User: The target is a D-2-hydroxyacid dehydrogenase from Actinomycetota, possibly just one domain of it, and the binder is a 68-residue minibinder.

Target: MCKLRVLMTNEPRSYRETIALALEAARPQAHVIVAEPGALDPEVRRLSPRLVICSRATALVEAQVPVWLELYSEHGPDSTVSFAGQRSTVKGMELEDLIRIFDLTIDFALDAV

Starting binder: MIEEEFRRIIEEFEEGADNDTVRRIVEIARNELEEYENEDDYDDEERRHFLRLLKMLKKIFERIKREQ

The two are predicted to dock like this:
Amino acid sequence: MCKLRVLMTNEPRSYRETIALALEAARPQAHVIVAEPGALDPEVRRLSPRLVICSRATALVEAQVPVWLELYSEHGPDSTVSFAGQRSTVKGMELEDLIRIFDLTIDFALDAV
Amino acid sequence: MIEEEFRRIIEEFEEGADNDTVRRIVEIARNELEEYENEDDYDDEERRHFLRLLKMLKKIFERIKREQ
Repeated sequence: MCKLRVLMTNEPRSYRETIALALEAARPQAHVIVAEPGALDPEVRRLSPRLVICSRATALVEAQVPVWLELYSEHGPDSTVSFAGQRSTVKGMELEDLIRIFDLTIDFALDAV
Repeated sequence: MIEEEFRRIIEEFEEGADNDTVRRIVEIARNELEEYENEDDYDDEERRHFLRLLKMLKKIFERIKREQ
């Protein structure tokens, strides 16, 4: 079965690893790859992930990733979700919200085929 | 104390589940707590990182309790 690739680069390592384990347990269709923030763009090029979770979206992420999440951005406690280029702000992002975003990413990927 | 809260959450995780995902999360959390306890001095960024992890562990624990 083909899994949907998610790339997560938030610091610290324990944080991104913990979320990766929790998301994969909640949704076996998710394959979450963790990397350091400095590897964000190279990993986006290598993996072509459908969902990126990061602390600061780059120009490459904004241009090439269908769904990205700027989780607890550098500018405040709010998070930014971009879904097919449409951005929205989310307050108080919880694990349940991350799972919901993944579910929507699956739906988006199915519609694009 | 951050250390006490971390330890309490780790203990609750260990009590709450007998599955591989919980066991791996507990291992990650224990390693972080050891590193935190072994440092003599912390900067604000390190403290913010530990607090972020603590918040996430609490949410994961709450989800696991609901599913049990």

Where do they meet?

Reply: The site is largely helical, taking in the target's Ser14 to Ala26 stretch plus Leu95, Glu96 and Ile99. Its loops add Glu11, Pro12, Arg27, Tyr72 and Glu94. The binder faces it with helices 2 and 3. All structures and binding effects here are a model's informed guesses, not measurements.

User: The first round is Arg52Leu, in binder helix 3, where arginine rests on the target's Tyr15. Is it a predicted upgrade over the starting design?

Reply: Yes, a large one, and it becomes the running best. Leucine also rests on Tyr15, and probably covers the ring without the cost of partly burying a charge.

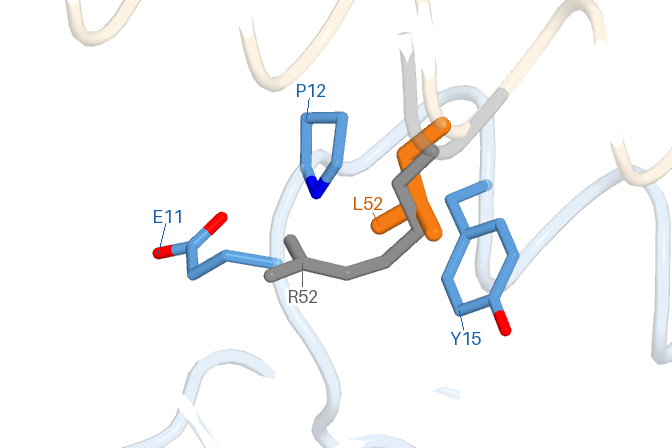
Arg52Leu beside the target's Glu11, Pro12 and Tyr15, with the old side chain gray, the new one orange and target residues blue. Throughout, dashed lines are the polar contacts of just the one model drawn; the text counts only contacts that most of the models share.

User: Lys59, also in helix 3, forms a salt bridge with the target's Glu94. Tell me if Lys59Gln compromises predicted binding.

Reply: It doesn't; it strengthens it, and the replacement is kept. Glutamine still lies against Glu94 and hydrogen-bonds to the backbone of the target's Leu95, which may be worth more than an exposed salt bridge. The binder's Leu52 also gains contact with the target's Tyr72.

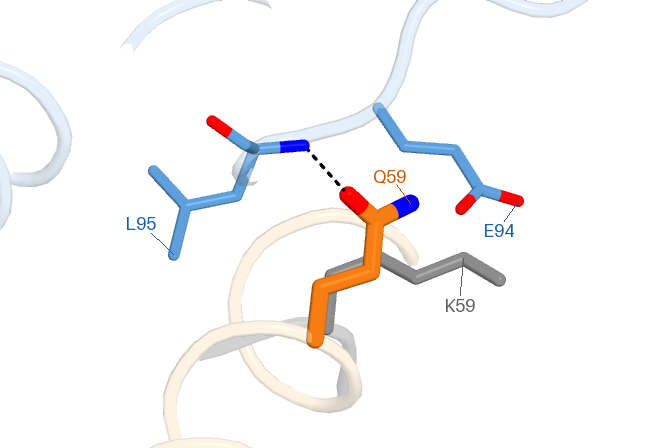
Lys59Gln with the target's Glu94 and Leu95.

User: Leu52 now touches the target's Tyr15 and Tyr72. Indicate whether Leu52Phe raises, lowers or preserves predicted binding.

Reply: Lowers it sharply, so leucine stays. Phenylalanine keeps Tyr15 but loses Tyr72, while the binder's Leu53 and Met56 lose the target's Ser14 and Tyr15, respectively. The rigid ring seems to fit poorly and unsettle its neighbors.

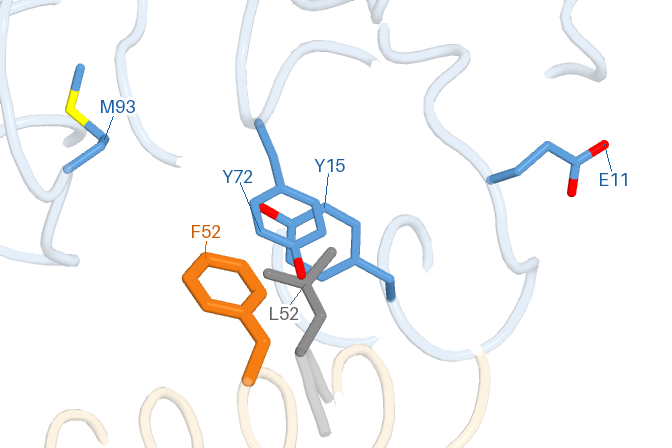
Leu52Phe with the target's Glu11, Tyr15, Tyr72 and Met93.

User: Glu32, in helix 2, hydrogen-bonds to the target's Ser14. Is Glu32Phe expected to be an upgrade over the running best?

Reply: No, it's a big predicted downgrade and is dropped. The ring touches the target's Pro12, Ser14 and Tyr15 but cannot make that hydrogen bond. The wider contact apparently doesn't repay the loss of a polar partner.

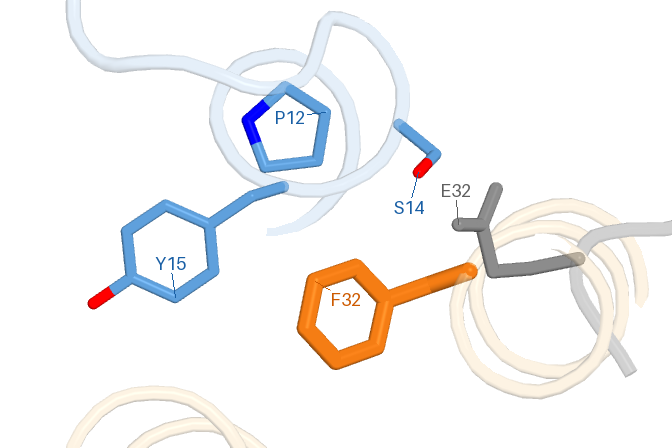
Glu32Phe with the target's Pro12, Ser14 and Tyr15.

User: Leu53, in helix 3, sits against the target's Ser14 and Thr18. Does Leu53Tyr compromise binding in the model?

Reply: Yes, modelled binding is compromised, so leucine remains. Tyrosine keeps both contacts, adds the target's Tyr15 and hydrogen-bonds to Thr18, which the binder's Ile25 now touches too. But the binder's Leu52 comes off Tyr15, so the larger ring may be displacing a more useful contact.

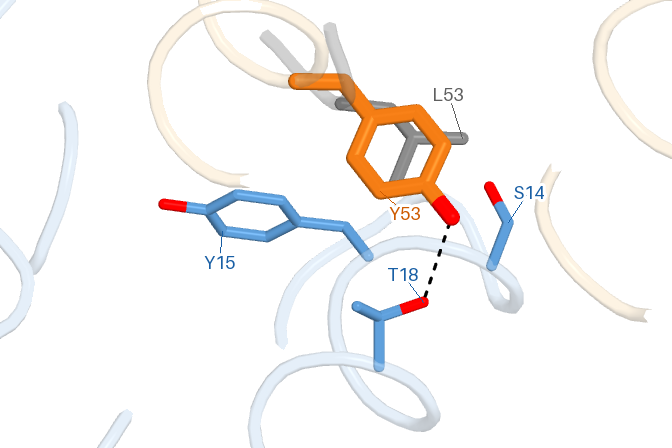
Leu53Tyr with the target's Ser14, Tyr15 and Thr18.

User: Ile28, in helix 2, leans on the target's Ser14 and Glu17. Does Ile28Asn raise, lower or preserve computed binding?

Reply: It lowers it greatly and is discarded. Asparagine only grazes the target's Ser14, Glu17, Thr18 and Leu21, although the binder's Leu53 picks up the target's Tyr15. Polar as this patch is, it seems to need isoleucine's nonpolar bulk against it.

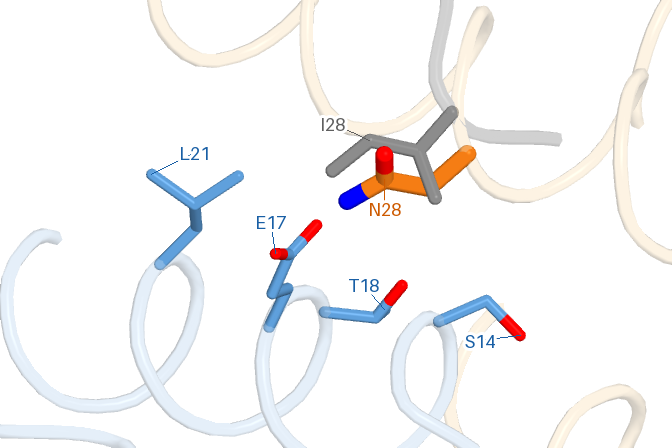
Ile28Asn with the target's Ser14, Glu17, Thr18 and Leu21.

User: Next is Arg24Tyr + Leu53Met. Arg24, in helix 2, lies on the target's Leu21, and Leu53 on its Ser14 and Thr18. Is the pair a predicted upgrade?

Reply: No, it's a steep downgrade, and neither is kept. Tyrosine holds Leu21 and hydrogen-bonds to the target's Glu17, while methionine moves to its Pro12 and Tyr15. The binder shifts: helix 3 gains some contacts, but its Thr21 loses the target's Leu21 and Ala25, and its Ile28 loses the target's Glu17. That loosening of helix 2 may be the cost, though neither replacement can be singled out.

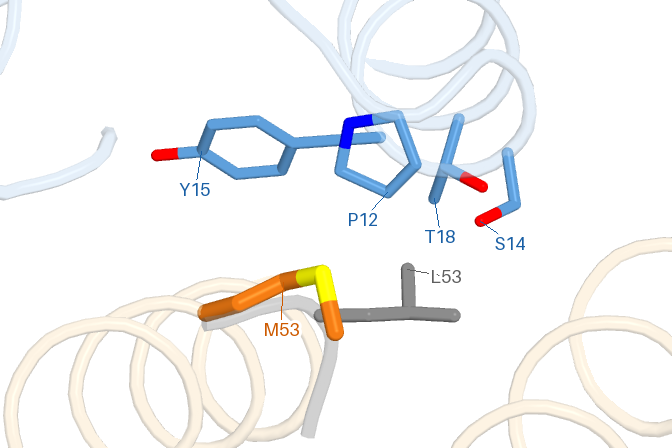
Leu53Met with the target's Pro12, Ser14, Tyr15 and Thr18.

User: Consider Leu53Ser + Gln59Asn. Leucine covers the target's Ser14 and Thr18, and glutamine meets its Glu94 and the Leu95 backbone. Tell me if this compromises predicted binding.

Reply: Yes, severely, and the running best stands. The model finds no reliable placement for the binder, so there are no new contacts to describe. Shortening both side chains plausibly weakens two footholds at once.

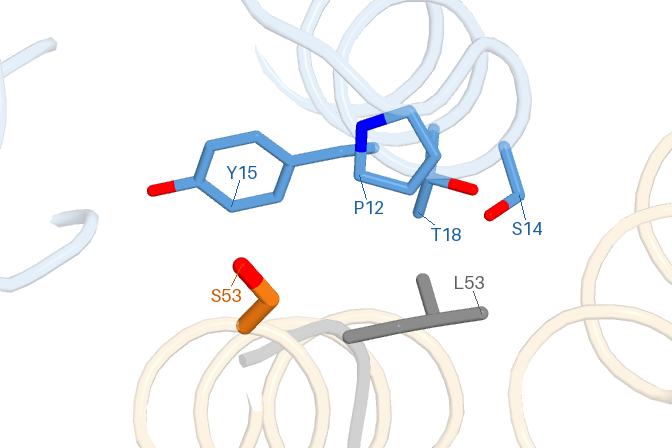
Leu53Ser with the target's Pro12, Ser14, Tyr15 and Thr18.

User: In Asp43Ser + Met56Ala, the loop residue Asp43 has no lasting target contact, while Met56, in helix 3, touches the target's Tyr15, Ile19 and Leu95. Indicate whether predicted binding rises, falls or holds.

Reply: It rises, and both join the running best. Serine stays clear of the target, and alanine touches only Tyr15. The contacts don't explain the gain. Alanine may relieve crowding or steady the helix, but the loop replacement could also contribute.

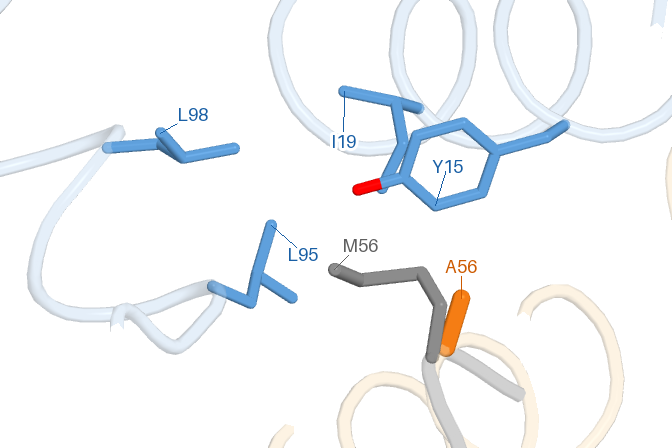
Met56Ala with the target's Tyr15, Ile19, Leu95 and Leu98.

User: Neither Glu62 nor Glu67, in helix 3, touches the target consistently. Is Glu62Arg + Glu67Leu an upgrade over the running best?

Reply: Yes, it's a predicted upgrade, and both are carried forward. Arginine just brushes the target's Glu94, and leucine makes no stable contact. Shedding two negative charges and adding a positive one may suit the target's acidic Glu94 and Glu96, though the credit can't be divided.

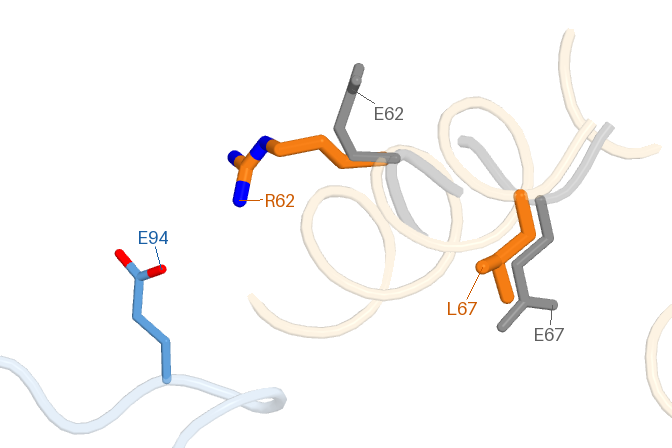
Glu62Arg + Glu67Leu with the target's Glu94.

User: Ile2, in helix 1, is off the interface. Is Ile2Leu expected to compromise binding?

Reply: No, predicted binding is intact, but with no clear gain isoleucine stays. Leucine is also off the interface, and so similar a side chain probably changes little.

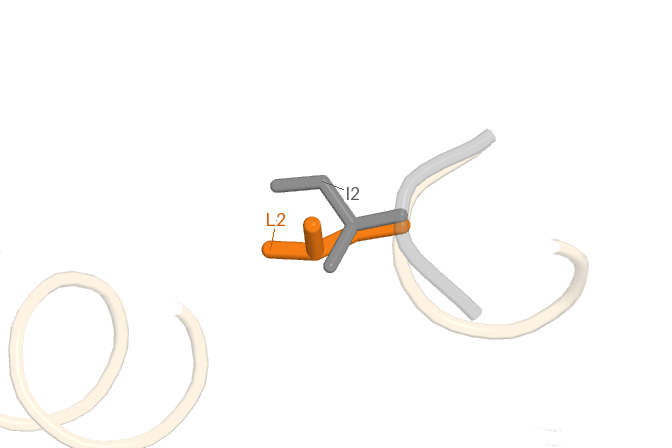
Ile2Leu, with no target residue near enough to draw.

User: Now Leu52Met + Ile60Tyr, both in helix 3. Leu52 touches the target's Tyr15 and Tyr72, and Ile60 its Ala22 and Leu95. Does this raise, lower or preserve modelled binding?

Reply: Lowers it, so both are set aside. Methionine keeps Tyr15 but loses Tyr72, as phenylalanine does, and the new tyrosine meets the same partners as isoleucine. Either the lost contact or the added bulk could be responsible.

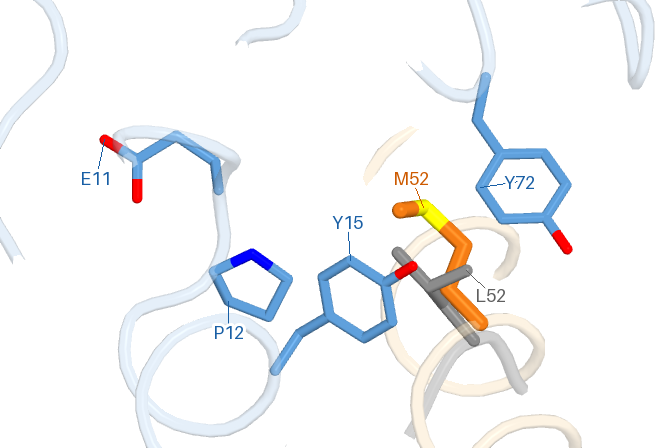
Leu52Met with the target's Glu11, Pro12, Tyr15 and Tyr72.

User: Lys55, in helix 3, only skims the target's Tyr72. Is Lys55Asn a predicted upgrade?

Reply: No, it's a sideways move, and lysine is retained. Asparagine has no persistent target contact, which suggests that the original touch contributes little.

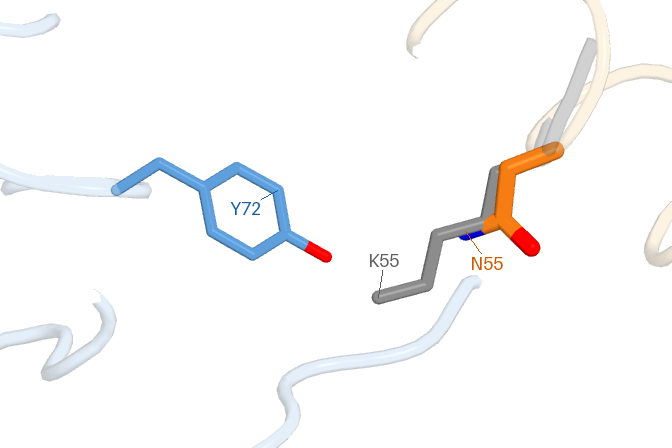
Lys55Asn with the target's Tyr72.

User: Take Arg24Gln + Leu53Ala, where arginine rests on the target's Leu21 and leucine on its Ser14 and Thr18. Tell me if computed binding is compromised.

Reply: Yes, heavily, and the pair is rejected. Glutamine keeps Leu21, but alanine hardly reaches Ser14. The binder's Leu52 trades the target's Tyr72 for Pro12, its Ile60 trades the target's Leu95 for Thr18, and its Ala56 gains the target's Ile19. Helix 3 may be resettling around the gap leucine leaves, though a role for glutamine can't be excluded.

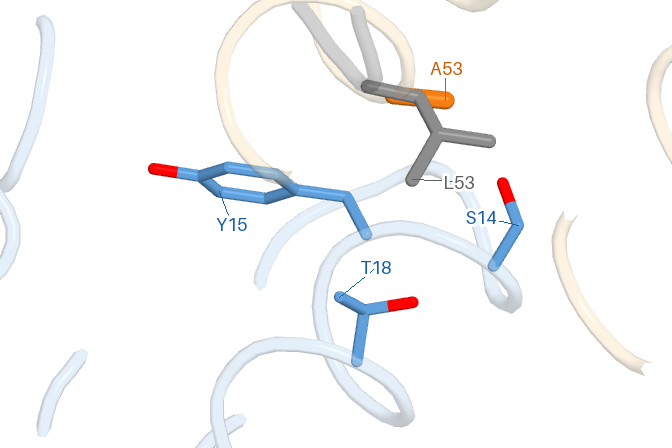
Leu53Ala with the target's Ser14, Tyr15 and Thr18.

User: Gln59 lies against the target's Glu94 and hydrogen-bonds to its Leu95 backbone. Indicate whether Gln59Leu raises, lowers or preserves predicted binding.

Reply: Lowers it by a wide margin, so glutamine stays. Leucine still touches Glu94, but its side chain cannot hydrogen-bond. With lysine also trailing glutamine, that backbone bond looks like the main value of this position.

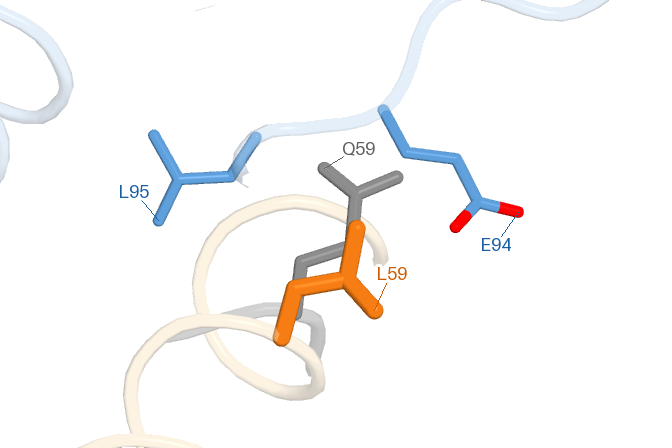
Gln59Leu with the target's Glu94 and Leu95.

User: Arg30, in helix 2, and Glu39, in a loop, have no regular contact with the target. Is Arg30Lys + Glu39Leu an upgrade over the running best?

Reply: No, the prediction is a sideways move, and neither is adopted. Both new side chains also stay off the target, which probably explains the lack of effect.

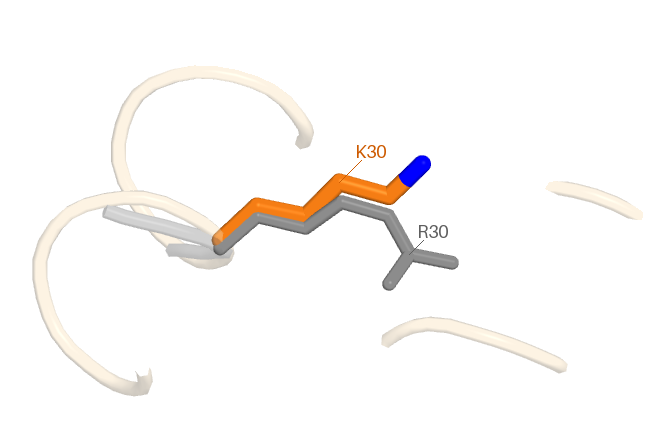
Arg30Lys, with no target residue within drawing range.

User: Which design is best overall?

Reply: The one carrying Asp43Ser + Arg52Leu + Met56Ala + Lys59Gln + Glu62Arg + Glu67Leu. It is predicted to bind far better than the starting design, with a confidently modelled interface.

Final binder: MIEEEFRRIIEEFEEGADNDTVRRIVEIARNELEEYENEDDYSDEERRHFLLLLKALKQIFRRIKRLQ

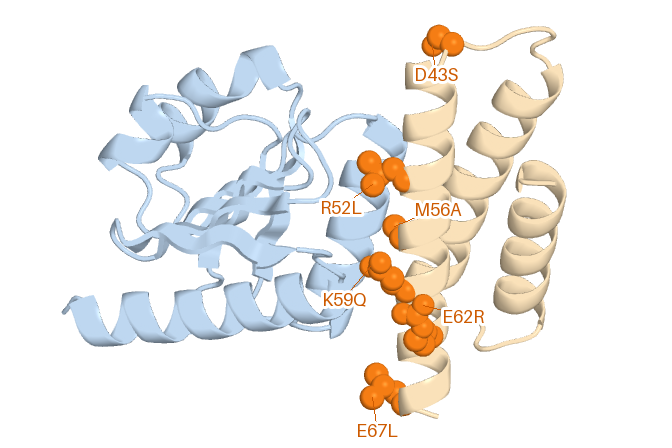
The whole final complex, with the target pale blue, the binder pale orange and side chains that differ from the start as orange spheres.

User: So what does this target want from a binder?

Reply: The predictions favor medium-sized aliphatic side chains at the center: Leu52 against the target's Tyr15 and Tyr72, Leu53 against its Ser14 and Thr18, and Ile28 against its Ser14 and Glu17. On either side they favor polar partners, with Gln59 bonding to the target's Leu95 backbone and Glu32 beside its Ser14.

The binder's Thr21, Arg24 and Ile25 cover the target's Leu21, its Ile60 meets the target's Ala22 and Leu95, and its Arg63 and Arg66 form salt bridges with the target's Glu96, though none of these is varied alone. A small residue at binder position 56 and less negative charge at the end of helix 3 look favorable, each on the evidence of a paired replacement.

The predictions argue against aromatic rings at binder positions 32, 52 and 53, a short polar residue at 28, and a nonpolar one at 59. Every design that replaces Leu53 fares worse, whether with a larger, smaller or more flexible side chain. Extra contacts are not enough here: the predictions favor side chains that fit while leaving their neighbors' packing and hydrogen bonds in place.